Interviewer: The binder covers a patch of strands and adjoining loops on our target, a PilZ domain-containing protein.

The target sequence is: MGIESRRQARRTVPGMMEVYDTITEEPVGYVGNVSVGGMLLIANRTLTDDALYQFRFALPDDMGDTLPLEVGAHVLWVDDASAPGQSWAGLRFLGLSPEVTRRLRWWTEQESQTP

The starting design, a 78-residue minibinder, is: SSLKEEVKARLEEAKKSPEGAQALLRFIVKLIDKHPYLRDLIRENAAEVQGGEPKSGFTFDQLEEYAEALAKELEKQQ

Structure prediction before any mutation:
Amino acid sequence: MGIESRRQARRTVPGMMEVYDTITEEPVGYVGNVSVGGMLLIANRTLTDDALYQFRFALPDDMGDTLPLEVGAHVLWVDDASAPGQSWAGLRFLGLSPEVTRRLRWWTEQESQTP
Amino acid sequence: SSLKEEVKARLEEAKKSPEGAQALLRFIVKLIDKHPYLRDLIRENAAEVQGGEPKSGFTFDQLEEYAEALAKELEKQQ
Repeated sequence: MGIESRRQARRTVPGMMEVYDTITEEPVGYVGNVSVGGMLLIANRTLTDDALYQFRFALPDDMGDTLPLEVGAHVLWVDDASAPGQSWAGLRFLGLSPEVTRRLRWWTEQESQTP
Repeated sequence: SSLKEEVKARLEEAKKSPEGAQALLRFIVKLIDKHPYLRDLIRENAAEVQGGEPKSGFTFDQLEEYAEALAKELEKQQ
């Protein structure tokens, strides 16, 4: 077992964490994984490469409550998945507030959930 | 100081940093809330580009087009 990097934690979401587009109020897919700086979105609709979005999803906090989190996002790439009606999008988060950053860092660094 | 000039300046800031891009996104959301015809224009353009199913994302080219359309509409109200 080697020394794990501590620069950026990226966490795979074990269940279905649904992502909404806050401008259209429509679901767009589920979180595949997430870090402080970005997200892999497993989209069930077409996303536009290089476009800006405002997304909402919910994260557990340190009190055990699942609370909404809104982020601006820039789609860096889109890849059509082999499954019909599904695509993958890699996106970076835009200008996060210190509070949103703290919530993402806390969630992504919770290694105690490892079996 | 026109709306078109303001949007163009924000577009240039957005290309330089993630903070600028978020500021632009928030500005557009507020414009949609204040100008219902802009929301209709966005849906109409999205349908044309995507073959009938609207998309919610904002490319920089689309934002320039929306800024010009909004400025023209506001000139009619004077």

How is each mutant judged?

Designer: Against the parent, meaning the best design so far. All structures and binding outcomes here are computed predictions, not measurements. Substitutions are always in the binder.

Interviewer: I'm curious whether E19F+R26Y+F58I leaves the target bound more firmly than the starting design does.

Designer: No, about as firmly in the prediction, so the parent stays. In the binder's loop, F58 rests against target I23 and makes a backbone hydrogen bond with target L52. On binder helix 2, R26 grazes target Q54, while E19 has no lasting contact. The mutant cannot be placed reliably, so contacts don't explain the tie.

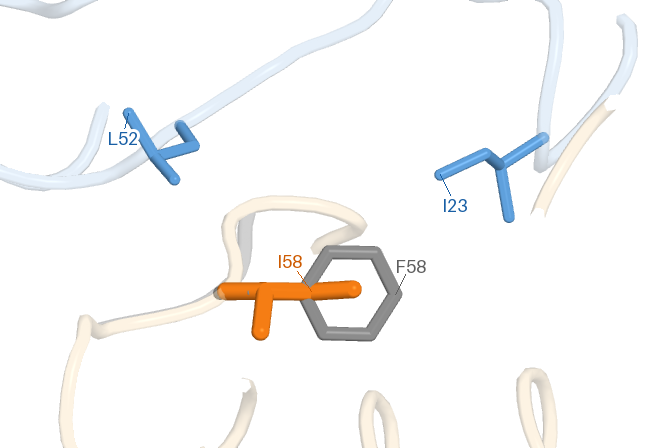
F58I beside target I23 and L52, with the old side chain gray, the new one orange and target residues blue. Here and below, any dashes link polar atoms that lie close in one sampled model; the description keeps to bonds found in a majority of the models.

Interviewer: Is A21R+L25I an upgrade over the parent for binding?

Designer: No, it's a predicted downgrade. On helix 2, binder A21 sits against target L52 and L94, and binder L25 against target Y53 and Q54. The mutant's placement is uncertain, but a long, charged arginine probably suits those leucines poorly. The branched isoleucine may contribute too.

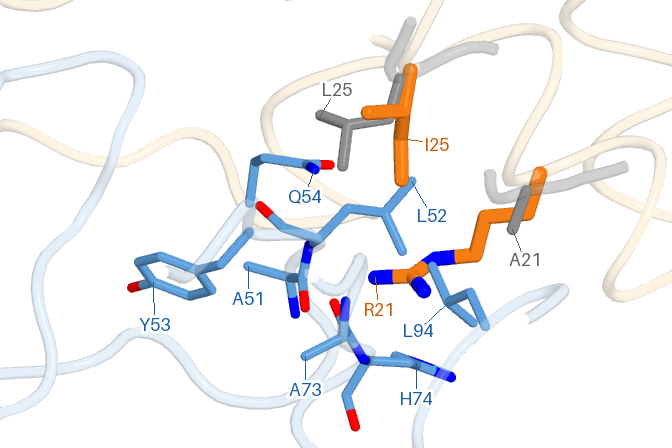
L25I and A21R laid onto the parent's pose, near target L52, Y53, Q54 and L94.

Interviewer: Suppose Q22L+K55S+G57Q were present. Would this become a poorer binder?

Designer: Yes, a poorer one, as modelled. In the parent, Q22 meets target L94 and G95, while the binder's loop puts K55 against target T46 and G57 lightly against target A51, L52 and Y53. No dependable arrangement emerges for the mutant, leaving the cause open.

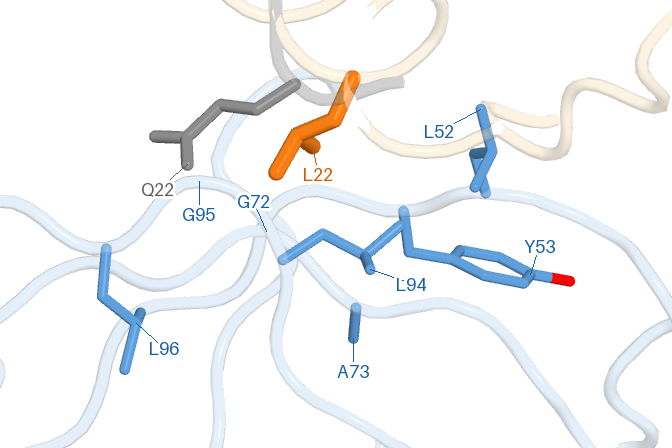
Q22L near target L52, G72, L94 and G95.

Interviewer: Does P18S+G57L leave the target held more firmly?

Designer: No, less firmly, by prediction. Binder P18 only brushes target R92 and L94, and the new contacts are unclear. Both mutants replacing binder G57 fare worse, so the loop may need glycine's flexibility, though neither changes it alone.

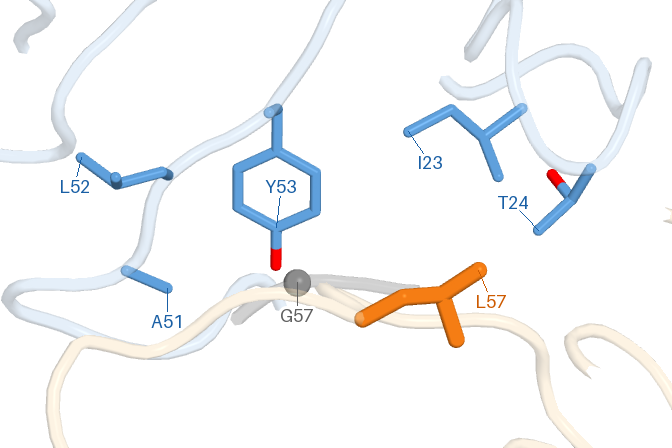
G57L near target A51, L52 and Y53.

Interviewer: Is P18I+A21G+V29S an upgrade?

Designer: Yes, it's a predicted upgrade, and becomes the parent. Binder I18 lies against target L52 and H74, while binder G21 keeps only a light touch on that leucine. Binder S29 trades valine's contact with target I23 for a hydrogen bond to target T22.

Elsewhere, binder Q22 gains hydrogen bonds to target Q54 and the Y53 backbone, though binder S56 loses its bond to target D21. Isoleucine plausibly covers the nonpolar surface better while glycine makes room, but their effects can't be separated.

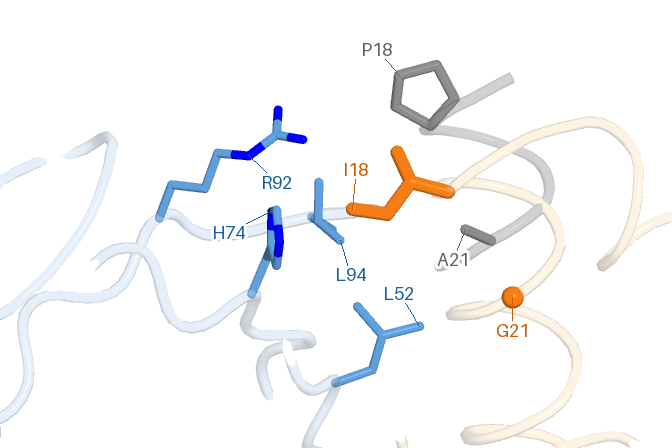
P18I and A21G near target L52, H74, R92 and L94, with the old binder laid onto the new pose.

Interviewer: Suppose I18P+Q22K+Y37N were present. Would binding be poorer?

Designer: Yes, far poorer in the prediction, with no trustworthy pose. The binder gives up the isoleucine covering target L52 and H74, and the glutamine bonding to target Y53 and Q54. Either loss could matter. Binder Y37, on helix 3, has no regular partner to lose.

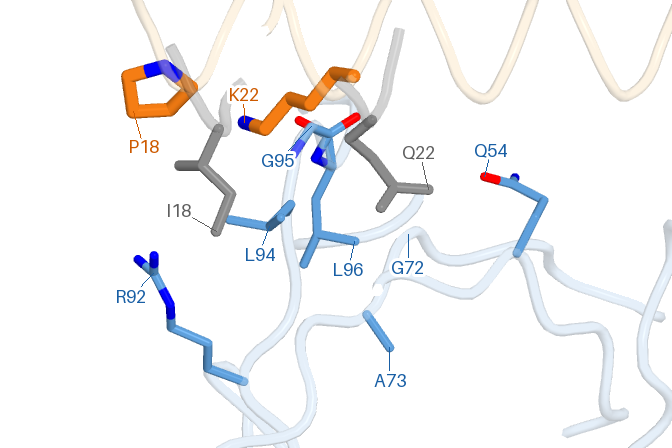
Q22K and I18P laid onto the parent's pose, near target Q54, G72, R92 and L94.

Interviewer: I'd appreciate your insight on Q22M+R26S+Y37E. Is the target bound more firmly?

Designer: Yes, more firmly as computed, and all three substitutions carry forward. Binder M22 replaces glutamine's hydrogen bonds with packing across target L52, Q54, G72 and L94, a surface that may suit a flexible, nonpolar chain. Binder S26 eases away from target Q54, and binder E37 stays off the interface.

Binder D33 also gains a salt bridge to target R56, while the binder's loop loses its backbone bond to target Y53 and its packing against I23. Methionine alone can't take the credit.

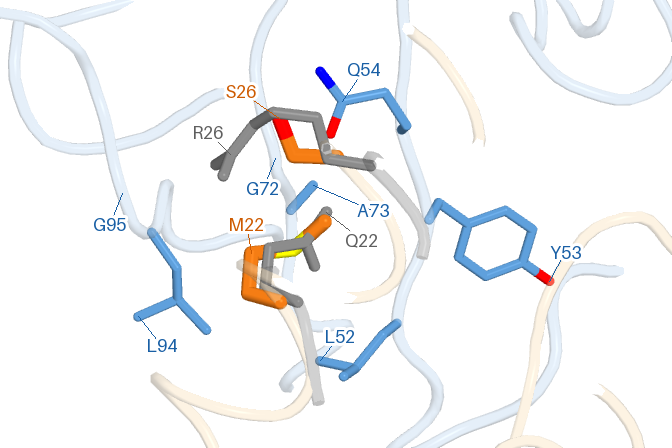
Q22M and R26S near target L52, Q54, G72 and L94.

Interviewer: Is I18P+A67V an upgrade over that parent?

Designer: No, it's a large predicted downgrade, without a reliable pose. Binder A67, on helix 4, makes no consistent contact, whereas I18 covers target L52, H74 and L94. Both returns to proline accompany a steep drop, which points toward position 18 without isolating it.

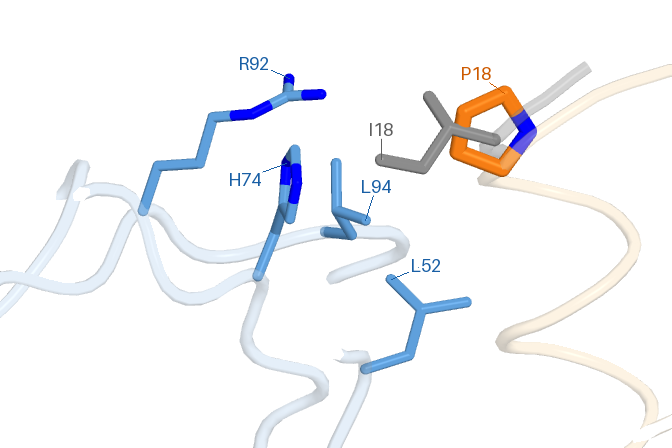
I18P near target L52, H74, R92 and L94.

Interviewer: With A47F+P54D, would this become a poorer binder?

Designer: No, a far better one by prediction, and it becomes the parent. On binder helix 3, F47 reaches target T24, which alanine doesn't. In the binder's loop, P54 had that contact, and D54 now just skims target R45. Binder S56 gains hydrogen bonds with target T48 and Y53, including backbone bonds. My inference is that the ring takes over covering the threonine while the loop settles into a better bonding position.

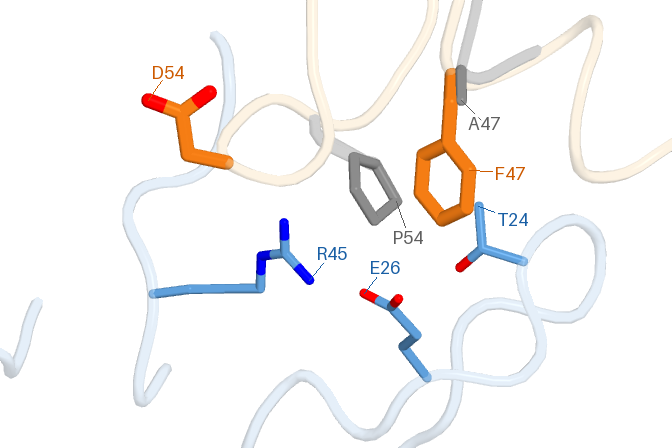
P54D and A47F near target T24, E26 and R45, with the old binder laid onto the new pose.

Interviewer: Does F47V+D54G+S56H hold the target more firmly?

Designer: No, far less firmly, as modelled. None of the new residues keeps a stable contact. Valine seems too short to reach target T24, glycine may loosen the loop, and histidine loses serine's bonds to target T48 and Y53.

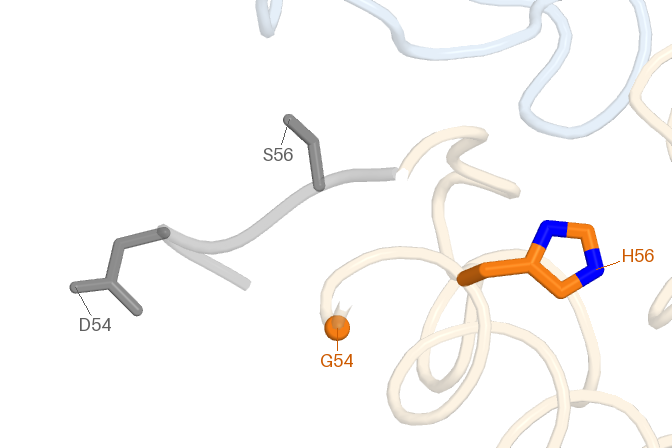
S56H and D54G, with the old binder laid onto the new pose and no target residue near enough to draw.

Interviewer: Is M22E+L25F+D33I an upgrade?

Designer: No, it's a steep computed downgrade. Binder E22 forms a salt bridge with target R92 but leaves target Q54 and G72. Binder F25 keeps target L52 and Y53 but loses I23. Binder I33 touches target E70, removing a nearby like charge.

The binder shifts, however, and its I18 comes off target L52, H74 and L94. Better charge pairing apparently can't repay the lost packing.

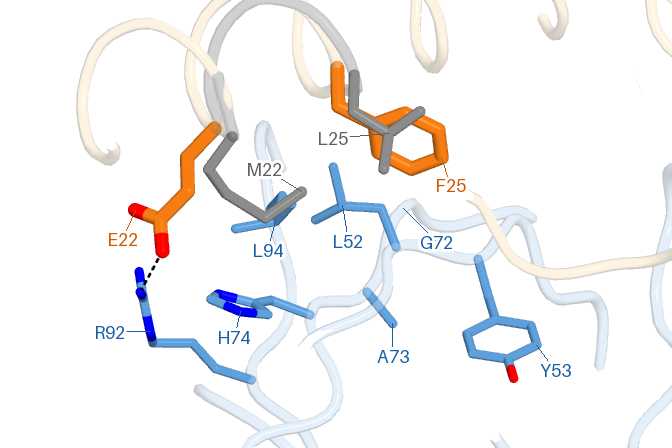
L25F and M22E near target L52, Y53, R92 and L94, with the old binder laid onto the new pose.

Interviewer: Suppose M22Q+S29V+D54P were present. Would binding suffer?

Designer: Yes, greatly, in the prediction. Binder Q22 bonds to the backbone of target Y53, but binder V29 can only lean on target T22, where serine makes a hydrogen bond. Binder P54 grazes target E26 and R45. Binder I32 also loses target I23, binder F47 loses target T24, and binder S56 loses its backbone bond to target T48. The harm seems spread across the interface.

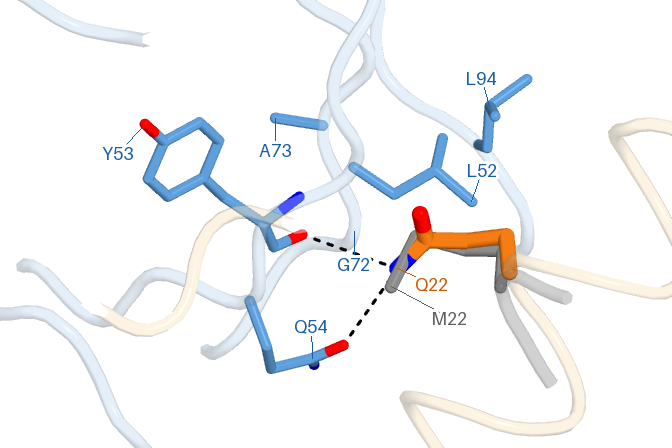
M22Q near target Y53, Q54, G72 and L94.

Interviewer: I'm curious whether L25A+F58Y gives a firmer hold.

Designer: No, a far weaker one is expected, and the pose is unresolved. Alanine probably can't fill the space where binder L25 meets target I23, L52 and Y53. Binder F58 bonds to target L52 through its backbone, which tyrosine could also do, though the added hydroxyl might fit poorly.

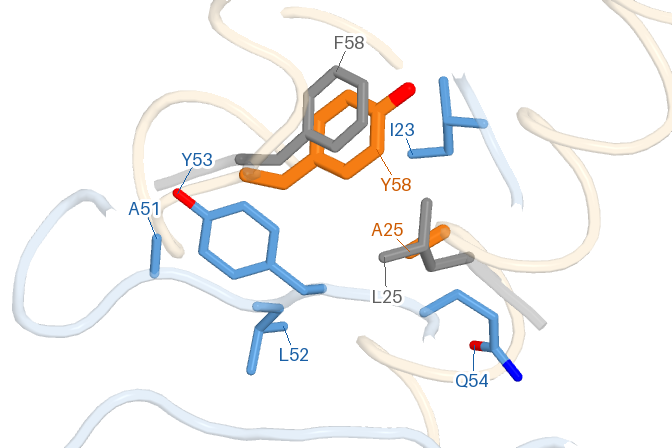
F58Y and L25A near target I23, L52 and Y53.

Interviewer: Is K55D+S56K+Y66I an upgrade?

Designer: No, it's a large predicted downgrade. Binder K55 only brushes target R45. Aspartate there makes closer contact and gains a backbone bond to target Y53, but sits near the negative target D21. Binder K56 keeps the backbone bond to target T48 while losing serine's bonds to Y53, and binder I66 loses a faint contact with target I23. Repulsion and a rearranged loop are plausible causes.

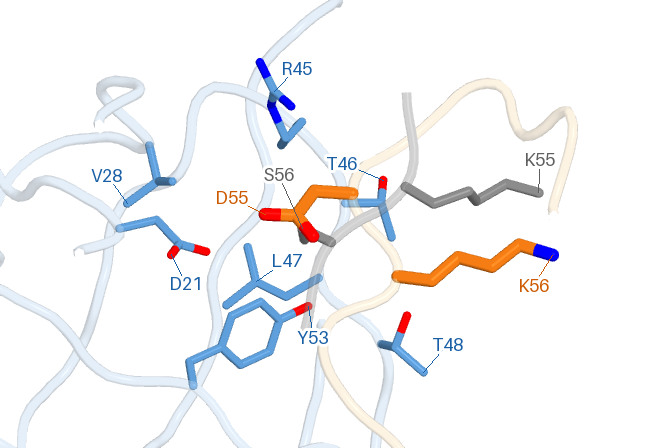
S56K and K55D near target D21, R45, T48 and Y53.

Interviewer: Would S29I+D33R+S56W make a poorer binder?

Designer: Yes, a much poorer one, as computed. Binder R33 pairs with target E70, and binder W56 spreads over target D21, I23 and T24. But the serines' hydrogen bonds to target T22 and T48 disappear, as does binder R39's salt bridge to target E25. Bulk seems a poor replacement for small, well-placed polar residues.

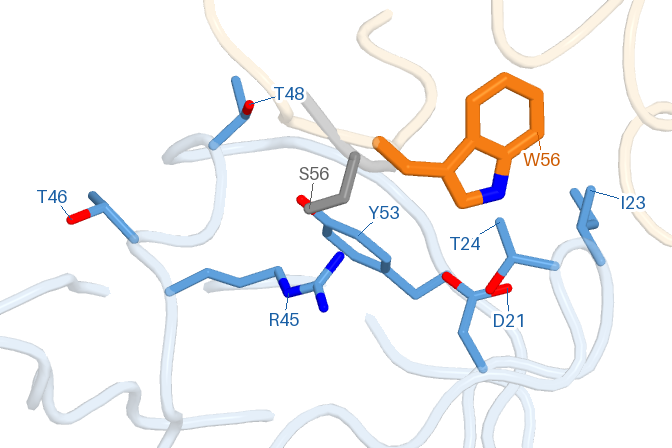
S56W near target D21, I23, T24, T48 and Y53.

Interviewer: Does G21R+D54P+F58M leave the target bound more firmly?

Designer: No, far less firmly, by prediction. Local contacts explain little: binder R21 still skims target L52, binder M58 keeps the backbone bond to it, and binder P54 brushes target E26 instead of R45. Elsewhere, binder I28 and R43 lose packing on target I23 and T24, respectively. Both mutants with D54P lose binder S56's backbone bond to target T48, suggesting that proline constrains the loop.

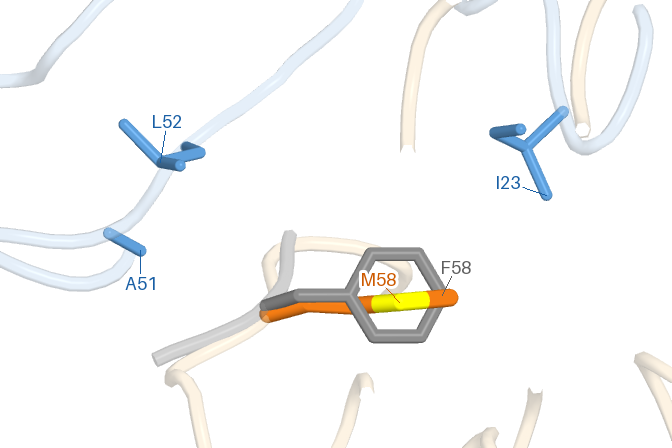
F58M near target I23, A51 and L52.

Interviewer: Is R39P+L63K an upgrade?

Designer: No, it's a severe modelled downgrade, with no clear placement. Proline removes binder R39's salt bridge to target E25 and may disrupt helix 3. Binder L63, on helix 4, hardly reaches target L52, so lysine there might instead disturb the binder's own packing.

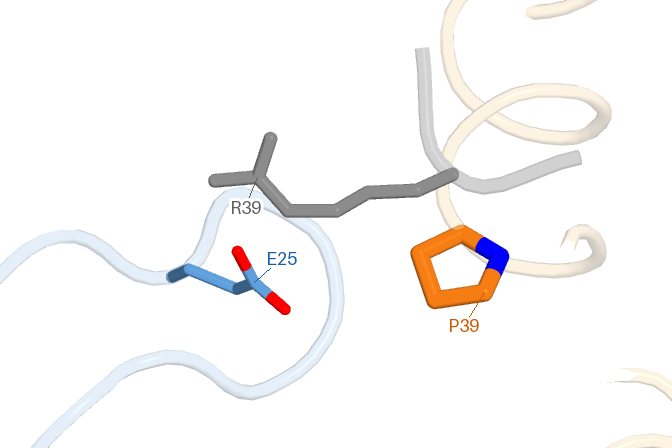
R39P laid onto the parent's pose, near target E25.

Interviewer: Suppose S29V+Q50G+Y66A were present. Would binding be poorer?

Designer: Yes, it's predicted to be poorer. Binder V29 contacts target I23 and Q54 but lacks the hydroxyl for bonding to target T22. Binder G50 and A66 lose glancing contacts with target T24 and I23, respectively. Every replacement of binder S29 loses that bond and fares worse, though always alongside other substitutions.

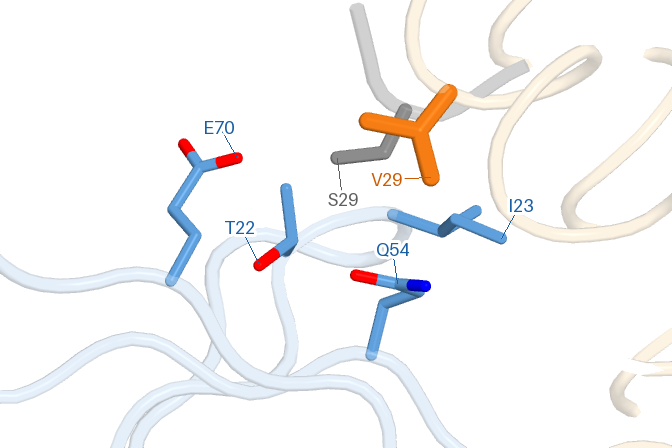
S29V near target T22, I23, Q54 and E70.

Interviewer: Which design comes out best overall?

Designer: The one carrying P18I+A21G+Q22M+R26S+V29S+Y37E+A47F+P54D. It is predicted to bind far better than the start, with a confidently modelled interface.

Its sequence is: SSLKEEVKARLEEAKKSIEGGMALLSFISKLIDKHPELRDLIRENAFEVQGGEDKSGFTFDQLEEYAEALAKELEKQQ

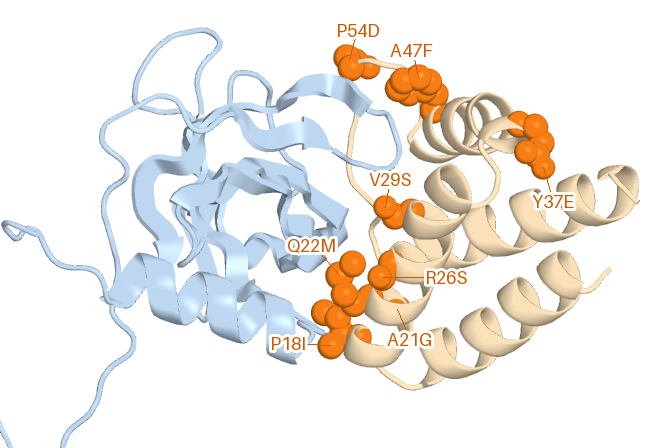
The whole final complex, with the target pale blue, the binder pale orange and side chains that differ from the start as orange spheres.

Interviewer: So what does this target want from a binder?

Designer: The predictions favor a largely nonpolar face on helix 2. Binder I18 covers target L52, H74 and L94, and binder M22 covers target Q54, G72 and L94. Binder L25, I28 and I32 gather around target I23, while a small hydroxyl side chain at binder position 29 bonds to target T22.

On helix 3, they favor an aromatic ring at position 47 against target T24, with binder R39 and R43 pairing with target E25 and E26. In the binder's loop, they favor a compact S56 bonding to target T48 and Y53, flanked by backbone bonds from binder E53 and F58 to target R45 and L52.

Since the substitutions come in groups, each preference is an inference. The predictions argue against proline at binder positions 18, 39 and 54, arginine at 21, charge at 22, replacing leucine at 25, and bulk at 29 or 56. They also disfavor a new salt bridge that comes at the cost of existing packing and hydrogen bonds.